The starting design was a 71-residue minibinder that sat edge-on against a strand of its target, a GAF domain-containing protein from Bacillaceae, with its first helix lying across the neighbouring surface.

Target sequence: MRKSDFLDELRLEIGLAYDYALNQQDFIMRILKTIHAVAKKQITLTIHSYKNKKLELSYALGIRGLTREQELLGQGFLFADTMKMVTYVQRGRDHVLYLPIYDKDKLLYIISIKLMDTDYVVSKQDIIFAQELIQFIQAKQSSFQK

Starting design: EDKITLDIYLDPETVKSEEDIEQIRADLRALVQFAFGDDDDDVIKIVDKAIEKIREVFRNADLSSKFFKIN

Predicted starting complex, target first:
């Protein structure tokens, strides 16, 4: 399967996740489960919630590649005050994408996507997809506020 | 030997002091530690490279936003 077809399949499934979601939290959970199921690889997804100037782990799916210090992802200054976009870190066959989610200018949480020990090539297409996903999640937040 | 790549986007207008730079350094170390599980010499080096790049932008008051790829 070509990467563009794979990412298009993810886009369709994420649209369905929105259509069936009961609330924002359910929407995000459906997204994470979709990415985990479609990737068919050892993948770890986390949510770190921003509270009291800390990024604390609030959800994890798939455990491979987590370390004992995964509960805290720093003090949040970087994402809350300086960055609004996907961050990508690579070492060899290990990859992590960080997707910060905001309400207007206020950081709410970060989704991390860890791809450990894989030949998958993270390219501009993946970064664009991740940035589109951030925008989609943020755009739909108000639709659940009843 | 595996090189560390760190792709970040930083708005230089948001960095106002050396205290801000030190908070960025701590957060970058946390991101790299989360990704790889360890805080070895290569992690320290890539974070230091990123910080020196940020200091350069801060010292020069370069207001253009930049995408930073550090190897």
């Amino acid at each position: 399967m070509r990467k563009s077809d794979f990412l298009d399949e993810l886009r369709l499934e994420i649209g369905l996740a929105y259509d069936y979601a009961l609330n924002q939290q359910d929407f995000i959970m459906r997204i994470l489960k979709t990415i985990h199921a479609v990737a068919k690889k050892q993948i770890t997804l986390t949510i770190h919630s921003y509270k009291n100037k800390k990024l604390e782990l609030s959800y994890a799916l798939g455990i491979r590649g987590l370390t004992r210090e995964q509960e805290l992802l720093g003090q949040g200054f970087l994402f809350a005050d300086t960055m609004k976009m996907v961050t990508y870190v690579q070492r060899g066959r290990d990859h992590v994408l960080y997707l910060p989610i905001y309400d207007k200018d206020k950081l709410l949480y970060i989704i991390s996507i860890k791809l450990m020990d894989t030949d998958y090539v993270v390219s501009k297409q993946d970064i664009i997809f991740a940035q589109e996903l951030i925008q989609f999640i943020q755009a739909k937040q108000s639709s659940f506020q009843k | 030997e595996d090189k560390i790549t760190l792709d970040i986007y930083l708005d230089p207008e948001t960095v106002k002091s050396e205290e801000d730079i030190e908070q960025i350094r701590a957060d970058l170390r946390a991101l790299v530690q989360f990704a790889f599980g360890d805080d070895d010499d290569d992690v320290i080096k890539i974070v230091d490279k990123a910080i020196e790049k940020i200091r350069e932008v801060f010292r020069n008051a370069d207001l253009s936003s930049k995408f930073f790829k550090i190897n």

All structures and outcomes here were computed rather than measured, with each effect judged by comparing predicted interfaces.

The binder's first strand paired with target Tyr88 and Gln90 through backbone hydrogen bonds. Its first helix laid Ile24, Leu28 and Leu31 against the target loop around Phe77, Leu78 and Phe79, while binder Asp40 and Asp42 formed salt bridges with target Arg91.

The first step, Asp2→Gly + Asp7→Ile + Thr14→Ser, was predicted to improve binding. Ile7 kept the backbone bond to target Tyr88 and added nonpolar contact with Ile127, while Gly2 and Ser14 made less contact than their predecessors. The pose shifted, and binder Tyr9 now paired with target Val86. Longer strand pairing and better packing may both have helped. This became the working design.

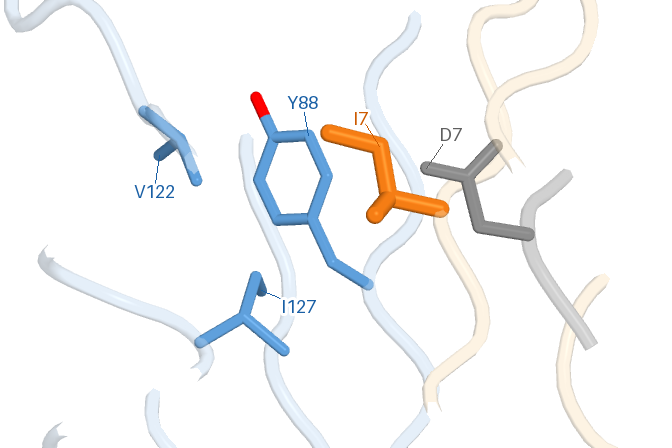
Asp7→Ile beside target Tyr88, Val122 and Ile127, with the old side chain gray, the new one orange and target residues blue. In every panel, a dashed line is a polar contact in that particular model; the text goes by what most predictions agree on, which may be fewer bonds.

With Ala35→Glu + Phe67→Glu, predicted binding was sharply reduced. Glu35 gained a salt bridge to target Lys114, but brought charge against Val96, where alanine had fitted. Glu67 gave up the ring's packing on target Lys124 and Ile127, and binder Tyr9 lost its strand pairing. The salt bridge apparently could not compensate.

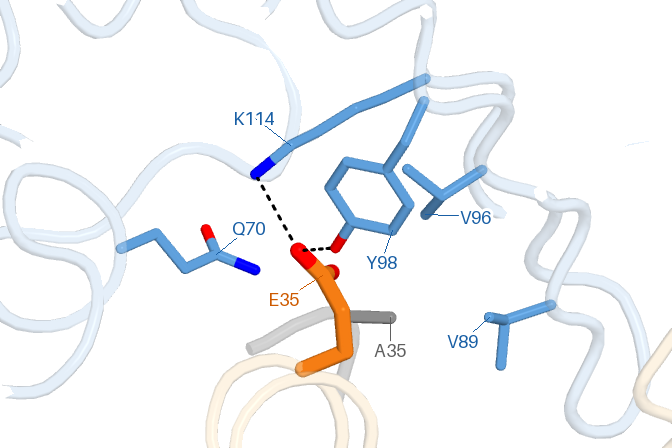
Ala35→Glu among target Val89, Val96, Tyr98 and Lys114.

Glu1→Leu + Leu6→Tyr + Asp38→Val underperformed badly in silico. Tyr6 rested more fully on target Val89 than leucine had, and Leu1 contributed little. Val38, however, could not keep the aspartate's salt bridge to target Arg91, and those from binder Asp40 and Asp42 vanished too, a plausible cost.

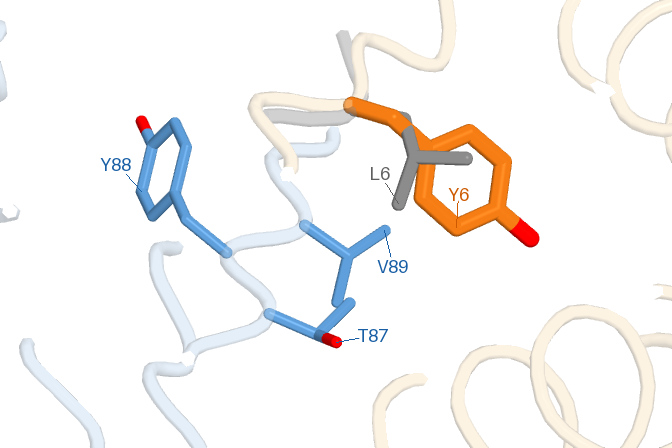
Leu6→Tyr beside target Thr87, Tyr88 and Val89.

Ile8→Val + Asp27→Ile + Phe34→Met left predicted binding essentially unchanged. Val8 still lay against target Met85, Ile27 extended its reach from Phe79 to Ala80, Met83 and Met85, and Met34 traded Glu69 for His48 and Tyr98. The extra packing brought no net gain, so the working design stood.

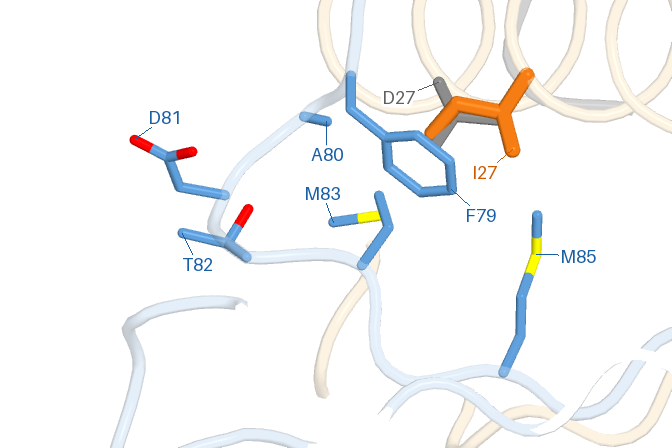
Asp27→Ile near target Phe79, Ala80, Met83 and Met85.

The variant Gly2→Lys + Leu10→Ala + Leu28→Gln was predicted to bind much worse. Lys2 remained peripheral and Ala10 still touched target Met85, but Gln28 left that methionine to hydrogen-bond with Thr87. Removing two leucines probably thinned the hydrophobic cover over Met85.

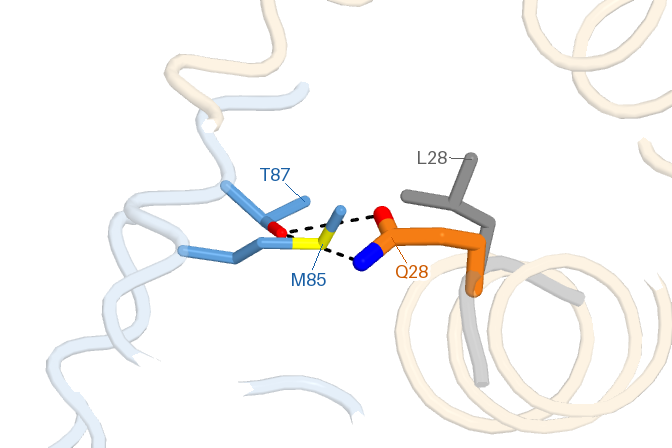
Leu28→Gln with target Met85 and Thr87.

Asp27→Ile + Phe34→Tyr + Phe67→Val made no appreciable difference to predicted binding and was not kept. Ile27 again reached the target's methionines, and Tyr34 added contact with His48, Gln70 and Tyr98. Val67 held on to target Lys124 but lost Ile127, so gains and losses may have cancelled.

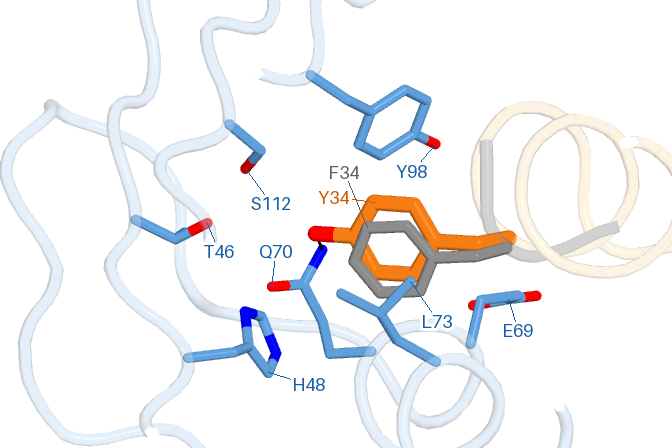
Phe34→Tyr among target His48, Glu69, Gln70, Leu73 and Tyr98.

Leu6→Gln + Ile8→Ala + Phe36→Tyr was predicted to destabilize the complex severely, and the binder could not be placed reliably. Ile8 had covered target Met85, and Phe36 had lain on Val89, Gln90 and Arg91. Stripping hydrophobic bulk from the pairing strand may have contributed, though no single substitution could be blamed.

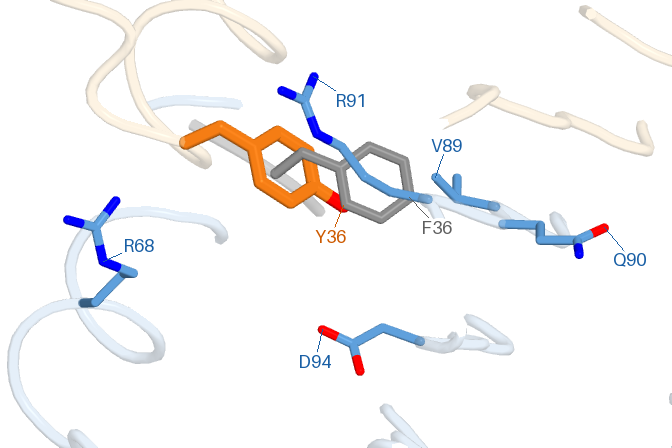
Phe36→Tyr near target Val89, Gln90, Arg91 and Asp94.

Ser14→Glu + Ala30→Phe outperformed the working design in silico. Glu14, like the serine, only grazed target Met83. Where Ala30 had made no lasting contact, the phenylalanine reached target Leu55, Leu73 and Phe79. Filling that hydrophobic patch seemed the likelier explanation, although it was not tested alone. Both substitutions were carried forward.

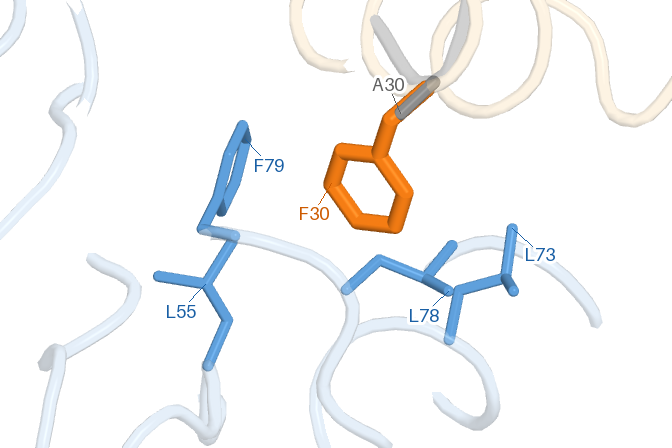
Ala30→Phe against target Leu55, Leu73, Leu78 and Phe79.

Asp11→Glu + Phe36→Pro + Phe67→Tyr was predicted to impair binding. Position 11 stayed clear of the target, and Tyr67 kept the ring's packing while adding a hydrogen bond to the backbone of target Lys124. Pro36 abandoned target Val89, Gln90, Arg91 and Asp94 for Leu72, and binder Phe34 lost His48 and Tyr98. Proline, lacking a backbone NH, may have distorted the helix end.

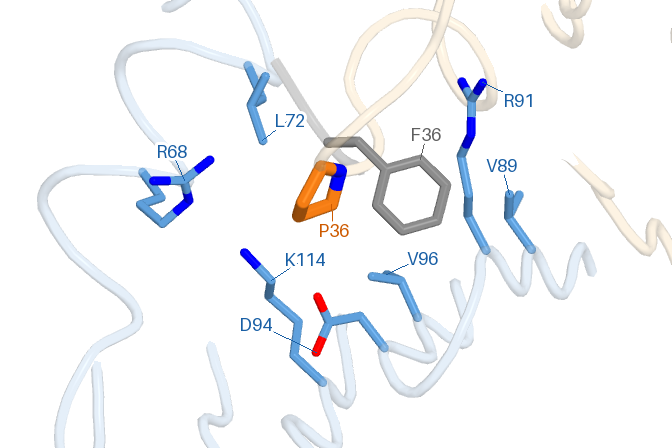
Phe36→Pro with target Leu72, Val89, Arg91 and Asp94.

Asp11→Glu + Val43→Asp + Phe67→Tyr was predicted to bind better and became the working design. Glu11 again made no contact, and Tyr67 lay on target Lys124 and Ile127. Unlike the valine, Asp43 reached target Arg91, forming a salt bridge as binder Asp40 lost its own. Since the other two substitutions were shared with the previous step, the difference lay in keeping Phe36, adding Asp43, or both.

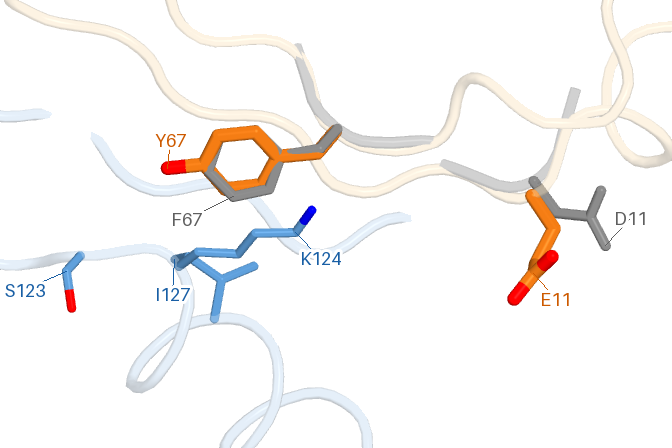
Phe67→Tyr and Asp11→Glu, with target Ser123, Lys124 and Ile127.

Predicted binding fell steeply with Ala26→Met + Tyr67→Asn, and no dependable pose emerged. Ala26 had been off the interface, whereas Tyr67 had covered target Lys124 and Ile127. A small polar amide probably suited that surface poorly, though an effect of the methionine could not be excluded.

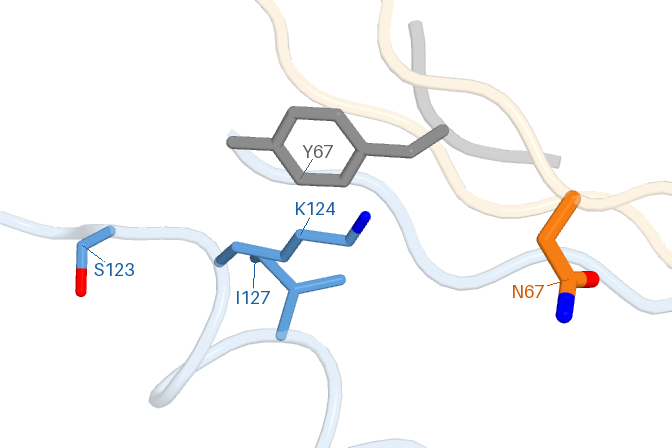
Tyr67→Asn laid onto the earlier design's pose, beside target Ser123, Lys124 and Ile127.

Thr5→Val + Val32→Ile performed about as well as the working design in silico and was set aside. Val5 kept the backbone bond to target Gln90, which needs no particular side chain, and added some packing there. Ile32 merely brushed target Val89, on which the valine had rested.

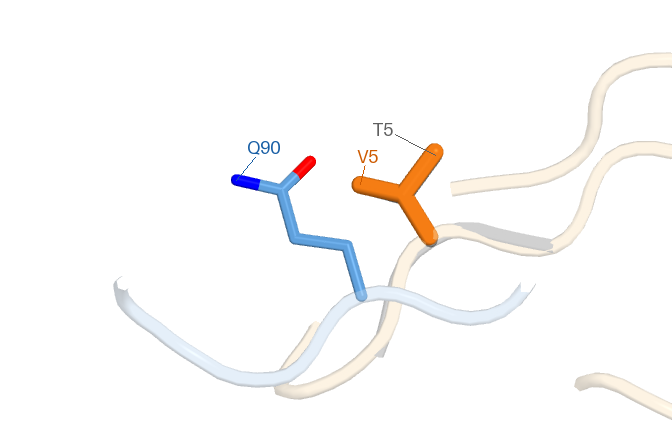
Thr5→Val beside target Gln90.

Phe34→Met + Asp38→Thr likewise left predicted binding about level, and was not adopted. Met34 moved from target His48, Gln70 and Tyr98 to Leu72 and Leu73, while Thr38 replaced the salt bridge to Arg91 with a hydrogen bond. Both positions seemed to allow alternative ways of making contact.

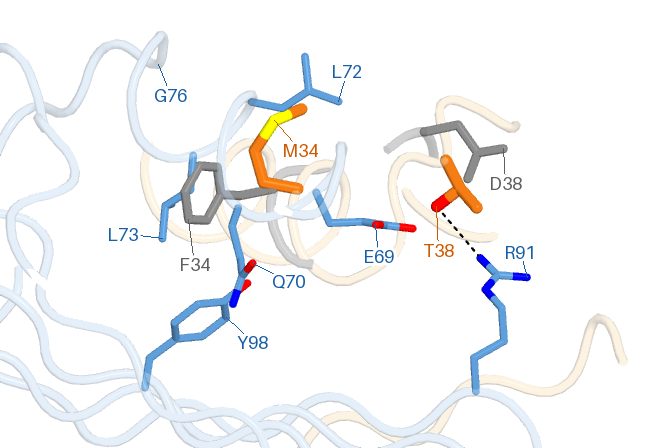
Phe34→Met and Asp38→Thr, with target Gln70, Leu72, Leu73, Arg91 and Tyr98.

Glu1→Arg + Phe36→Trp was predicted neither to help nor to harm binding appreciably, leaving the working design in place. Residue 1 stayed at the fringe, and Trp36 covered target Val89, Gln90 and Arg91 as phenylalanine had. The larger ring was accommodated, although binder Asp38 lost its salt bridge.

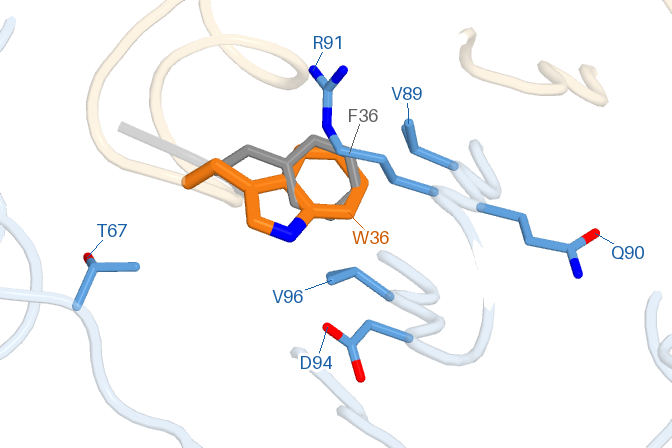
Phe36→Trp against target Val89, Gln90 and Arg91.

Gly2→Asn + Ile8→Thr + Tyr9→Phe was predicted to impair binding heavily. Asn2 hardly engaged the target, while Thr8 exchanged packing on target Met85 for a hydrogen bond to Thr87. Phe9 lost the backbone pairing with target Val86 and the contact with Gln131, and binder Glu14 came near the like-charged target Asp81. Disturbed strand pairing and unfavorable charge may both have counted.

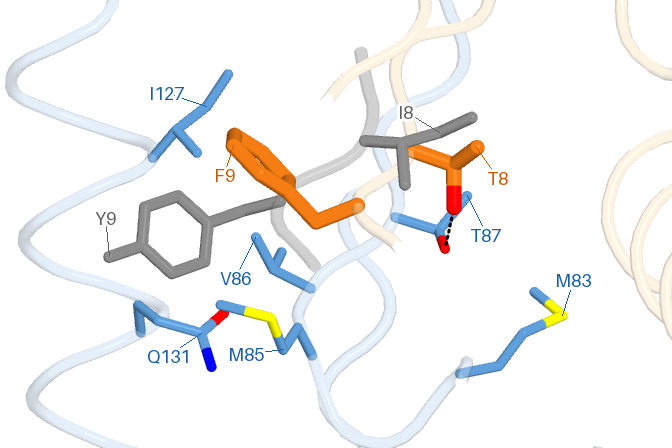
Tyr9→Phe and Ile8→Thr among target Met85, Val86, Thr87, Ile127 and Gln131.

Gly2→Glu + Phe36→Gln underperformed in silico. Glu2 had no persistent contact, and Gln36 only skimmed target Arg91 and Lys114 instead of covering Val89 and Gln90. Binder Ile4 and Val32 also came away from Val89. As with proline, losing the aromatic ring was the likely cost.

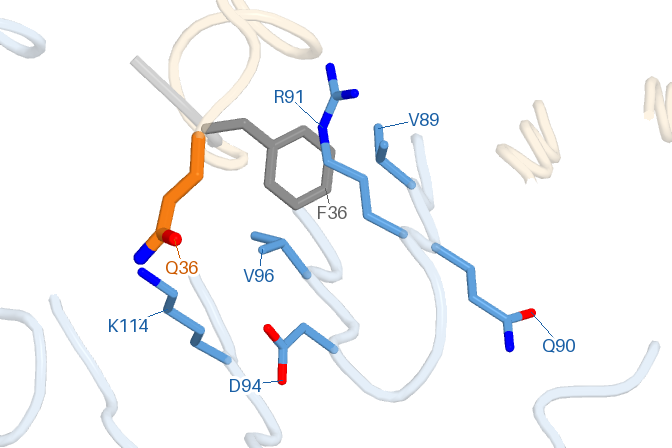
Phe36→Gln near target Val89, Gln90, Arg91 and Lys114.

Leu6→Tyr + Phe34→Asn was predicted to bind far worse, with no trustworthy placement of the binder. Phe34 had packed on target His48, Gln70 and Tyr98, and asparagine offered much less nonpolar surface than the tolerated methionine or tyrosine. Yet Tyr6 had also appeared in an earlier poor variant, so either could have been responsible.

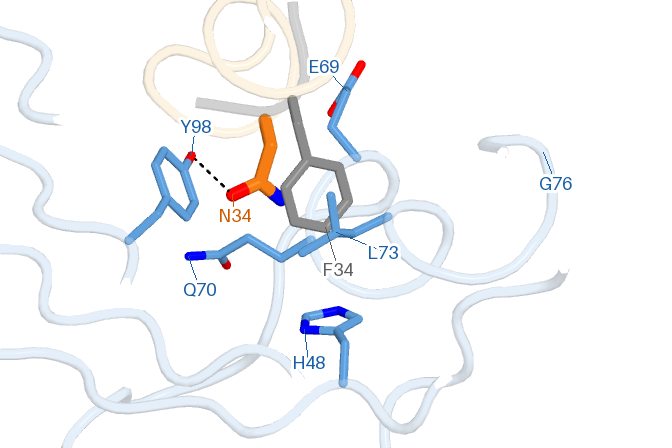
Phe34→Asn among target His48, Gln70, Leu73 and Tyr98.

For Glu1→Lys + Leu10→Phe + Ala35→Asp, predicted binding was greatly reduced and the pose became uncertain. Residue 1 had been marginal, but Leu10 had touched target Met85, and Ala35 had sat on Val96 with its backbone bonded to Tyr98 and Lys114. A carboxylate may have been hard to bury there, consistent with the Glu35 variant, or Phe10 may have been too bulky.

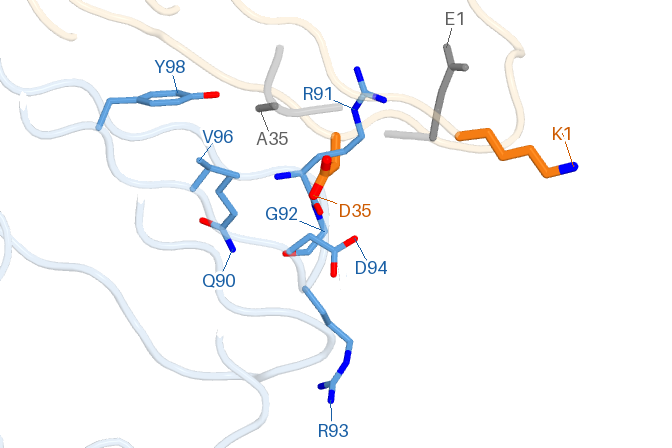
Ala35→Asp and Glu1→Lys laid onto the earlier design's pose, with target Arg91, Asp94, Val96 and Tyr98.

Leu28→Met + Phe30→Gly + Val32→Ala was predicted to destabilize the complex markedly, leaving no well-defined binding mode. The original side chains had rested on target Met85, Phe79 and Val89, respectively. Two were now cut back, and glycine may also have weakened the helix that presented them.

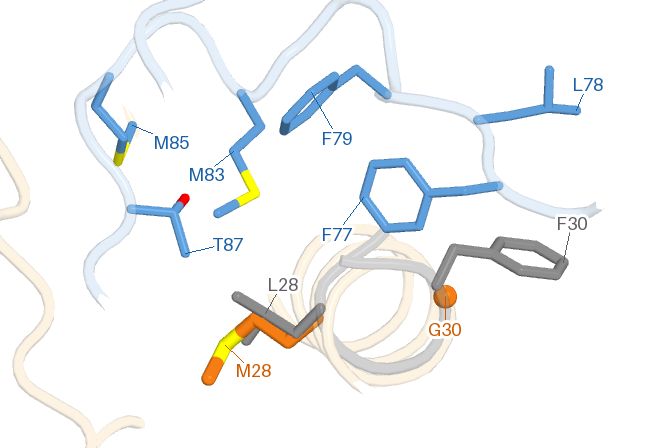
Phe30→Gly and Leu28→Met near target Phe79, Met83, Met85 and Thr87.

The best design overall was therefore the one reached with Asp11→Glu + Val43→Asp + Phe67→Tyr, which also carried Gly2, Ile7, Glu14 and Phe30. It was predicted to bind far better than the start, with a confidently modelled interface.

Final design: EGKITLIIYLEPEEVKSEEDIEQIRADLRFLVQFAFGDDDDDDIKIVDKAIEKIREVFRNADLSSKYFKIN

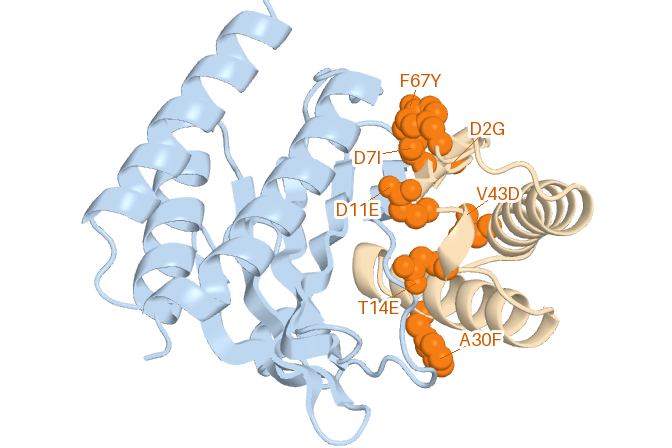
The whole final complex, with the target pale blue, the binder pale orange and side chains that differ from the start as orange spheres.

Taken together, and with the caveat that substitutions always came in groups, the predictions favored a binder strand paired through positions 5, 7 and 9 with target Gln90, Tyr88 and Val86, flanked by hydrophobic packing. That meant isoleucine at binder position 7 and an aromatic ring at 67 against target Ile127, with aliphatic side chains at 8, 10 and 28 over Met85. Along the binder helix, they favored phenylalanine at 30 toward target Phe79, an aromatic residue or methionine at 34, alanine at 35 against Val96, and phenylalanine or tryptophan at 36 over Val89 to Arg91. Acidic binder residues such as Asp38 and Asp43 suited target Arg91, although individual salt bridges seemed dispensable.

The predictions disfavored variants with acids at binder position 35, tyrosine or glutamine at 6, proline or glutamine at 36, or glycine at 30. Above all, they argued against giving up nonpolar packing at 8, 28, 34 or 67 for polar side chains, even where a new hydrogen bond came in exchange.